Scientist: A tryptophan, next to last in the chain, marks this site on a VOC family protein from the Terrabacteria group. The target is: MTIVHGVVFDCADAAALAAFWKDALGWEYRTRRPEEGWVSLQPPGGPAAGFISFGAVPEGKVVKNRVHLDIRPSEGVAWEEERARLEALGATTLQHFEDAHDIMADPEGNEFCLLNPRWY

The starting nanobody is: QVQLQESGGGLVQSGGSLRLSCAASRNDVIFYAMGWYRQAPGNQRELVASINSRGRTDYVDSVKGRFTISRDIAENTVYLQMNSLNPEDTAVYYCKGLFAPSDKSKTYWGKGTQVTVSS

Computed backbone of the complex, before any changes:
């Protein structure tokens, strides 16, 4: 059986993109080698697995990603408040889907969904 | 095609109780989350109570302590127990359900059931 070790974002600037996601998720650095184009994040007090990592690559993003994160506000944080916080960190809101979720993009244009805690 | 049907509405005296039910038309489809809304004449439809995909409940302040939302996953049914009713609770009550996260914008409304509270 296979175990999901983590997710890797191929990106242009591993340090900058990792900093966005670190602040968005409230995670912590696991490994920082920005001069080698590699940064890895782990949950607070984290397990040995379940990492999000960022690897610098020469290729740019051309089309919409076919994989994305679904995230939701922490307990007690309003959906609209979390949207505004993520925008202040450098995210962009791409589309609203009624009161169900938002499609957003990180600073390198990777799409993700911010889910409304009323439903999720 | 999933359809929602409310039942249990009617006329009740102030201080009375009603229990609303909302059932989905297909038992092979389970709603992730459900909400009860109400609309009085001349007003916008407002959320009354909700239960999300993780089982967390929320209520508008005017019904806290009087109304209870619950669901029976086996029967694919959500309930709204309404106690200590007063005339301001008079409205058409609608259920709304979130079905399947793959679409992420697919919610469904019921057709509504009238609740009338006489003084």
């Amino acid at each position: 059986m296979t175990i999901v070790h983590g997710v890797v974002f191929d990106c242009a600037d591993a340090a900058a993109l990792a900093a966005f996601w670190k602040d968005a998720l409230g995670w912590e650095y696991r490994t920082r080698r920005p001069e080698e184009g590699w940064v890895s994040l782990q949950p607070p007090g984290g397990p040995a697995a379940g990492f999000i990592s960022f690897g610098a690559v020469p290729e740019g993003k051309v089309v919409k990603n076919r994989v994305h994160l679904d995230i939701r506000p922490s307990e007690g944080v309003a959906w609209e408040e979390e949207r505004a916080r993520l925008e202040a960190l450098g995210a962009t809101t791409l589309q609203h889907f009624e009161d169900a979720h938002d499609i957003m993009a990180d600073p390198e244009g990777n799409e993700f969904c911010l889910l409304n805690p009323r439903w999720y | 095609q999933v359809q929602l049907q409310e039942s249990g509405g009617g006329l009740v005296q102030s201080g009375g109780s009603l229990r609303l039910s909302c059932a989905a038309s297909r038992n092979d489809v389970i709603f992730y989350a459900m909400g009860w809304y109400r609309q009085a004449p001349g007003n916008q439809r407002e959320l009354v109570a909700s239960i999300n995909s993780r089982g967390r409940t929320d209520y508008v302040d005017s019904v806290k302590g009087r109304f209870t939302i619950s669901r029976d996953i086996a029967e694919n049914t959500v309930y709204l127990q309404m106690n200590s009713l007063n005339p301001e609770d008079t409205a058409v009550y609608y259920c709304k359900g979130l079905f399947a996260p793959s679409d992420k914008s697919k919610t469904y409304w019921g057709k509504g059931t009238q609740v009338t509270v006489s003084s």

Colleague: That is the target's W119, flanked by R118 and Y120, with acidic residues also in the site. All structures and outcomes here are computed predictions, not assay measurements. Numbering runs sequentially along each chain, without an antibody scheme. Changes are always in the binder, and the residues they contact are the target's.

Scientist: Take S to R at position 53, R to N at 54, L to P at 98 and S to D at 105. S53 and R54 hydrogen-bond to the target's terminal backbone, L98 rests against W119 and Y120, and S105 against F97. Is this variant predicted to bind more strongly?

Colleague: No, far more weakly, and no reliable pose emerges. Disturbing CDR2 and CDR3 together may undo the hold on the target's tail. The start remains the incumbent, our best so far.

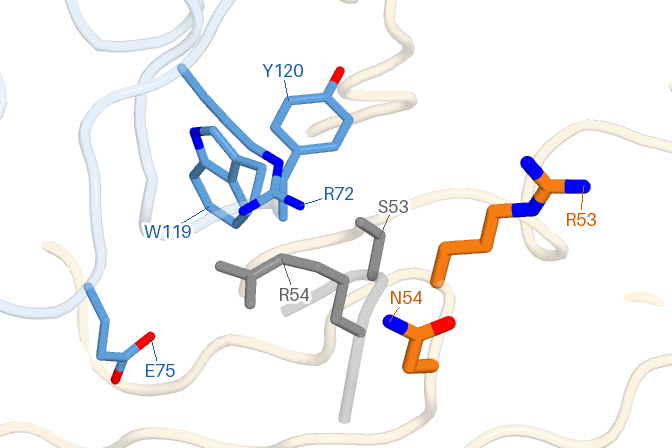
Changes at 53 and 54 near target R72, E75, W119 and Y120, with old side chains gray, new ones orange and target residues blue. Throughout, dashed lines are the polar contacts of just the one model drawn; the text follows the consensus of the predictions, so the two can differ.

Scientist: Try F to I at position 31, M to A at 34, R to E at 54 and K to Y at 104. F31 has no steady contact, M34 grazes W119, R54 touches R72 and Y120, and K104 meets H101. How would engagement change?

Colleague: It weakens in the model. Y104 reaches Y120, but E54 loses contact despite the positive R72 nearby, and binder N52 loses its hydrogen bond to P117. Loosening CDR2 probably outweighs the gain.

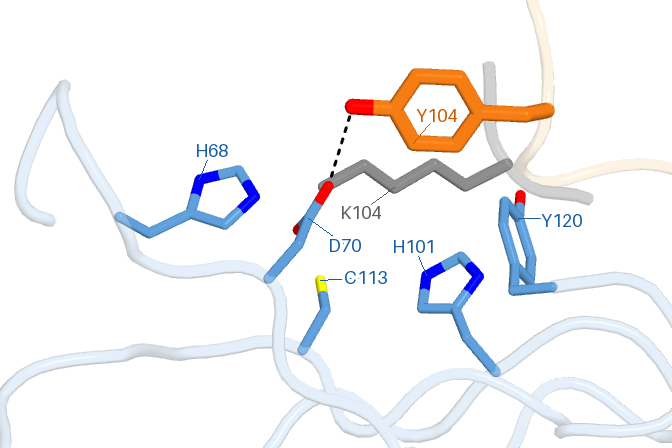
K to Y at 104, with target H101 and Y120.

Scientist: Could S to R at position 105 and K to R at 106 weaken the interaction? S105 touches F97, while K106 has no steady partner.

Colleague: Unlikely; it is predicted to strengthen, making this the incumbent. R105 forms a salt bridge with D70, and R106 pairs with E98 while lying against F97. Long, positive side chains seem to suit this acidic patch.

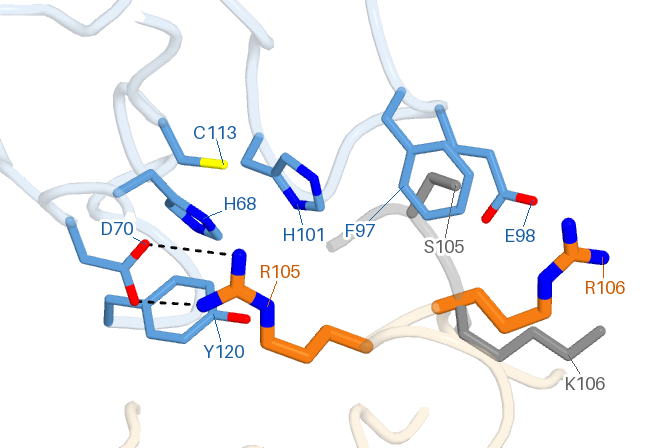
Changes at 105 and 106 near target D70, F97 and E98, with the old binder laid onto the new pose.

Scientist: Take R to S at position 56, R to S at 105, R to A at 106 and T to D at 107. The arginines pair with E75, D70 and E98; T107 hydrogen-bonds to D99 and touches W119. Is stronger binding predicted?

Colleague: No, weaker. Those salt bridges vanish, D107 finds no partner and the pose shifts. Removing positive charge and adding negative charge likely suits the target's acids poorly.

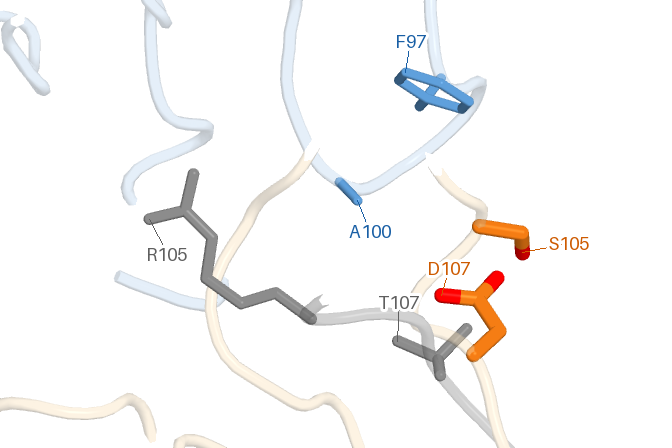
Changes at 105 and 107 near target F97 and A100, with the old binder laid onto the new pose.

Scientist: How would M to G at position 34, D to E at 58 and F to I at 99 affect engagement? M34 brushes W119; the others lack steady contact.

Colleague: Predicted engagement strengthens, and this becomes the incumbent. E58 forms a salt bridge with R118, plausibly through glutamate's extra reach, and binder S50 now touches R118 too. G34 and I99 add no contacts, though indirect contributions remain possible.

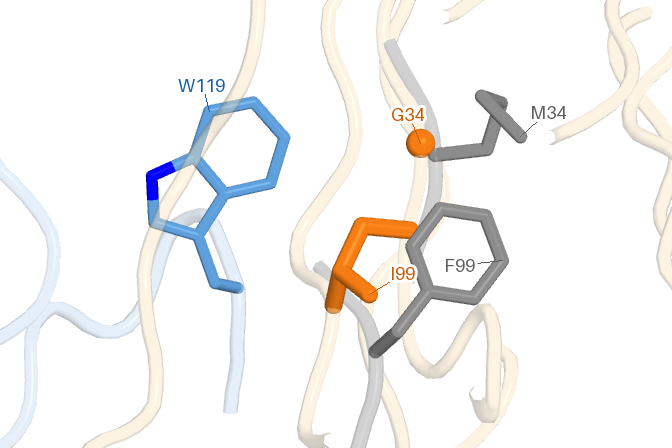
Changes at 34 and 99, with target W119.

Scientist: Consider N to E at position 52, E to L at 58, L to F at 98 and R to H at 105. N52 hydrogen-bonds to P117's backbone and, like L98, lies against W119 and Y120. E58 pairs with R118, R105 with D70. Could these weaken the interaction?

Colleague: Yes, the predicted loss is large, with no dependable pose. Removing charge partners while enlarging residues beside W119 could explain it, but no single change can be blamed.

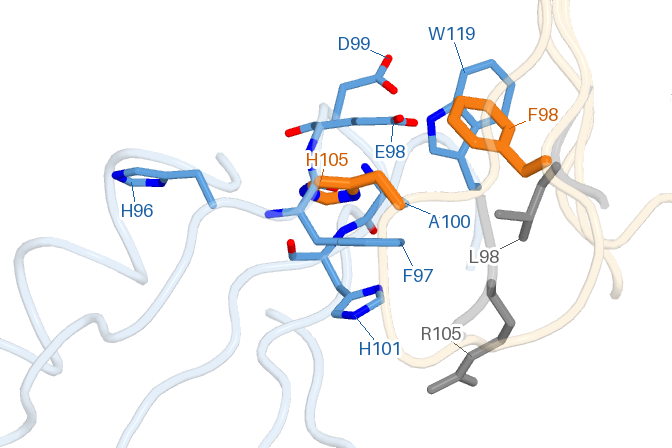
Changes at 98 and 105 near target F97, H101 and W119, with the variant laid onto the earlier pose.

Scientist: Take S to Y at position 53, L to W at 98 and T to N at 107. All contact W119; L98 also touches Y120, and T107 bonds to D99. Is this predicted to bind more strongly?

Colleague: No, much more weakly. Y53 keeps only the backbone-to-backbone bond, W98 trades Y120 for A100, and N107 loses contact. Large rings may fit poorly around the target's own aromatics.

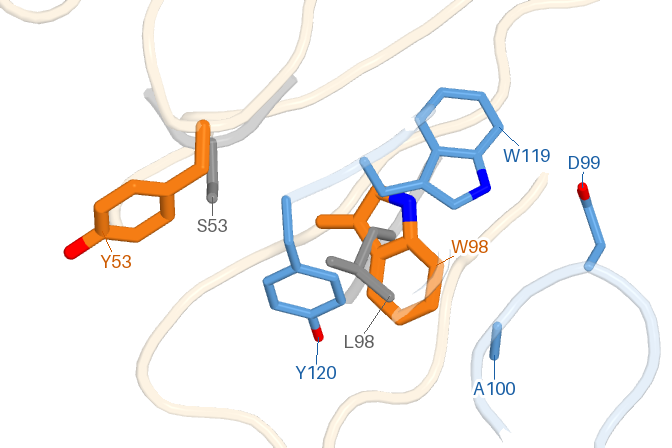
Changes at 53 and 98 near target W119 and Y120.

Scientist: G34 skims W119, and T107 contacts D99 and W119. How would G to A at position 34 and T to L at 107 alter engagement?

Colleague: Modelled engagement is about unchanged, so the incumbent stays. L107 settles against A100 and W119, but the binder's L98 leaves W119 and its R105 loses D70. Gains and losses may cancel.

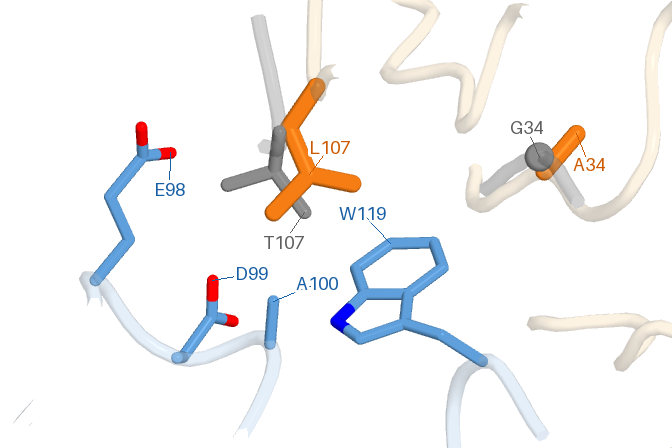
Changes at 34 and 107 near target A100 and W119.

Scientist: Could N to D at position 52 and R to Y at 54 weaken the interaction? The old residues hydrogen-bond to the backbones of P117 and Y120, respectively.

Colleague: Yes, greatly, the prediction says. D52 still touches W119 and Y54 touches Y120, but both hydrogen bonds disappear. Aspartate lacks asparagine's donor amide, so similar shape probably isn't enough.

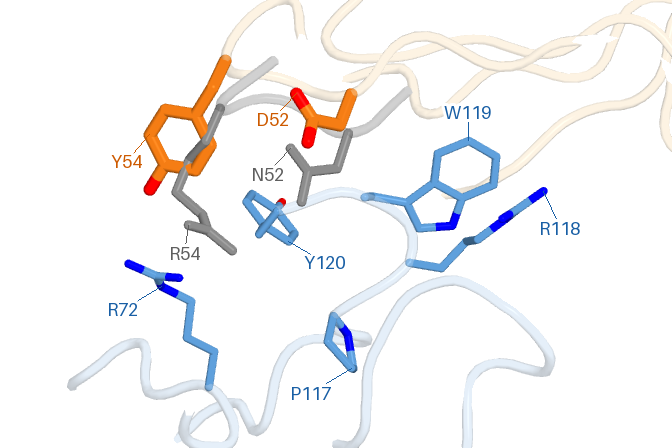
Changes at 52 and 54 near target P117, W119 and Y120.

Scientist: Take R to K at position 105 and T to H at 107. R105 contacts D70 and Y120; T107 contacts D99 and W119. Is stronger binding expected?

Colleague: No, weaker binding is predicted. K105 keeps the salt bridge but swaps Y120 for H101, and H107 gains A100 but loses the D99 bond. Arginine's flat end may offer more than charge, though histidine could equally be responsible.

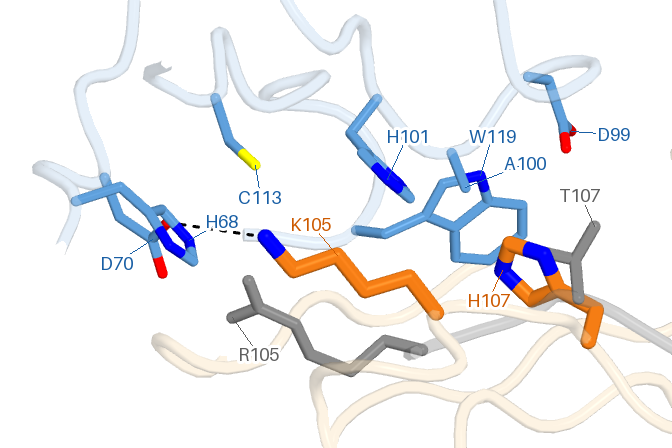
Changes at 105 and 107 near target D70, D99, H101 and W119.

Scientist: Consider Y to L at position 32, G to A at 34, R to L at 54 and P to Y at 101. Y32 and P101 lack steady contacts, G34 grazes W119, and R54 touches R72 and Y120. What happens to engagement?

Colleague: It is predicted to weaken. None of the new residues makes firm contact, and binder N52 loses P117 again. Leucine cannot supply arginine's side-chain hydrogen bonds, which may unsettle CDR2.

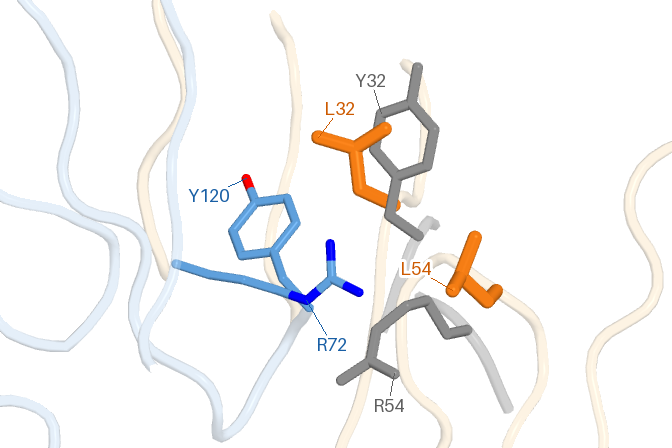
Changes at 32 and 54 near target R72 and Y120.

Scientist: S50 touches R118, and T107 still contacts D99 and W119. Could S to I at position 50 and T to L at 107 weaken the interaction?

Colleague: Unlikely; the model has it strengthening, giving a new incumbent. I50 covers R118 and W119, while L107 lies along E98, D99, A100 and W119. Burying the tryptophan's ring likely helps. L107 gave no net gain alongside A34, so I50 or the pairing may matter.

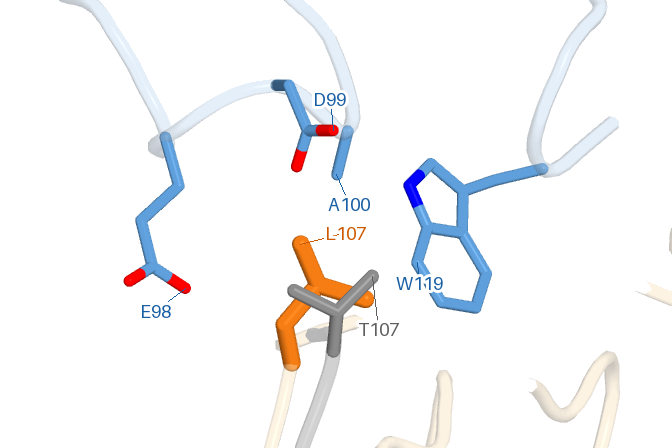
T to L at 107, with target E98, D99, A100 and W119.

Scientist: Take R to E at position 54, R to N at 56 and R to H at 105. R54 contacts R72 and Y120, R56 pairs with E75, and R105 with D70. Is this predicted to bind more strongly?

Colleague: No, far more weakly. N56 loses contact, while E54 and H105 only brush the target. Losing those salt bridges and the Y120 hydrogen bond is the likely cost.

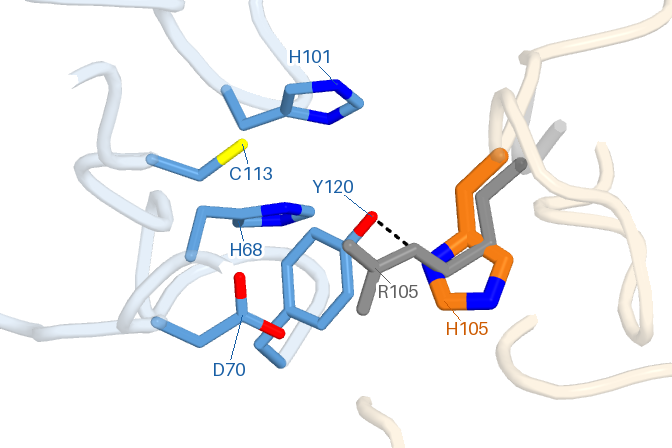
R to H at 105, with target D70, H101 and Y120.

Scientist: How would I to L at position 51, P to R at 101, S to R at 102 and K to P at 104 change engagement? None of the old residues now has a steady contact.

Colleague: It strengthens in the prediction, and this becomes the incumbent. P104 rests against F97, and binder R105 gains a hydrogen bond to Y120. Proline may steady CDR3. The other new residues make no steady contact, leaving their share unexplained.

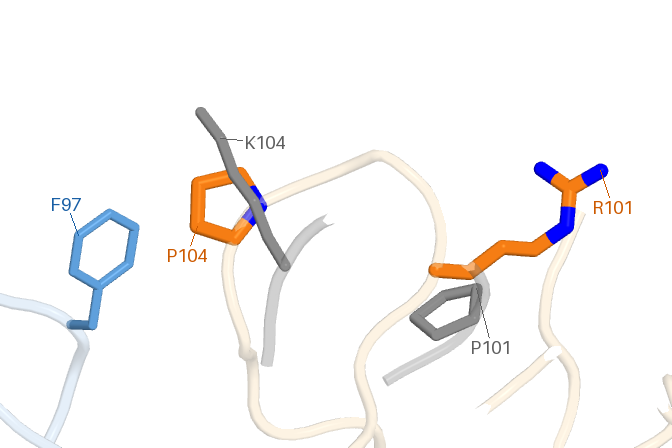
Changes at 101 and 104, with target F97.

Scientist: Consider N to H at position 52, L to G at 98 and R to K at 105. All touch Y120; N52 and L98 also meet W119, N52 bonds to P117, and R105 pairs with D70. Could these weaken the interaction?

Colleague: Yes, a large loss is predicted. H52 only skims the tail, G98 loses contact, and K105 touches H101 without reaching D70. Much of the cradle for the terminal aromatics seems to go.

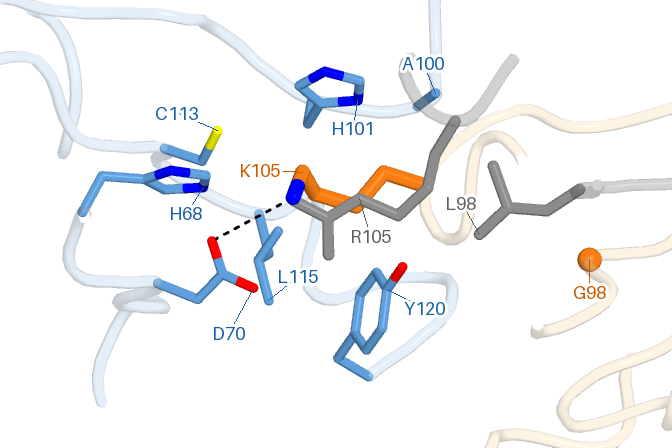
Changes at 98 and 105 near target D70, H101 and Y120.

Scientist: Take I to S at position 50, R to L at 54 and P to E at 104. I50 covers R118 and W119, R54 contacts R72 and Y120, and P104 meets F97. Is stronger binding predicted?

Colleague: No, much weaker. S50 scarcely reaches R118, L54 touches Y120 without the hydrogen bond, and E104 loses F97, as does binder R106. Both loops probably loosen.

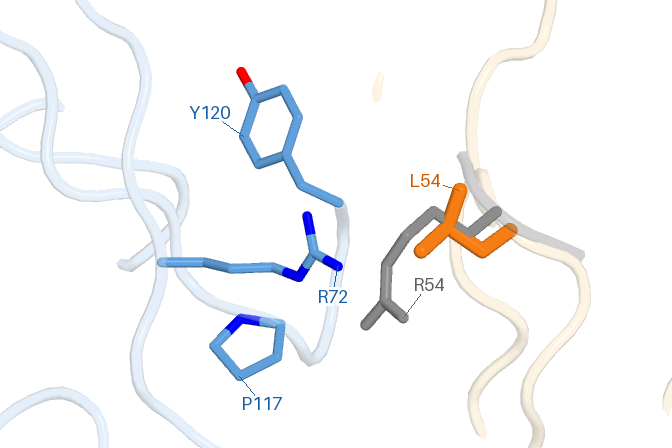
R to L at 54, with target R72, P117 and Y120.

Scientist: Which design is best overall, and what does this target want?

Colleague: The incumbent, which gained P104, is predicted to bind far better than the start, with a confidently modelled interface: QVQLQESGGGLVQSGGSLRLSCAASRNDVIFYAGGWYRQAPGNQRELVAILNSRGRTEYVDSVKGRFTISRDIAENTVYLQMNSLNPEDTAVYYCKGLIARRDPRRLYWGKGTQVTVSS

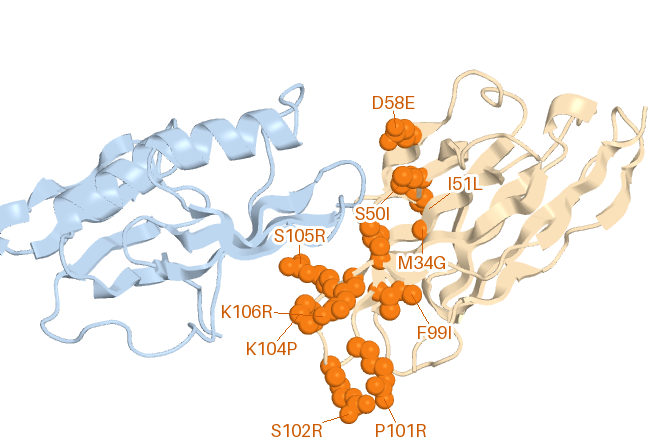
The final complex, target pale blue and binder pale orange, with side chains differing from the start as orange spheres.

Colleague: The predictions favor surrounding the target's W119 with aliphatic side chains, the binder's A33, I50, L98 and L107, while N52, S53 and R54 hydrogen-bond to the tail's backbone. Around that core, they favor binder R56 against E75, E58 against R118, R105 against D70 and Y120, and P104 and R106 against F97.

They disfavor stripping those arginines, even R54 beside the target's like-charged R72, replacing N52, enlarging S53, or putting aromatics, proline or glycine at binder position 98. Because these changes come in groups, each position's individual importance remains an inference.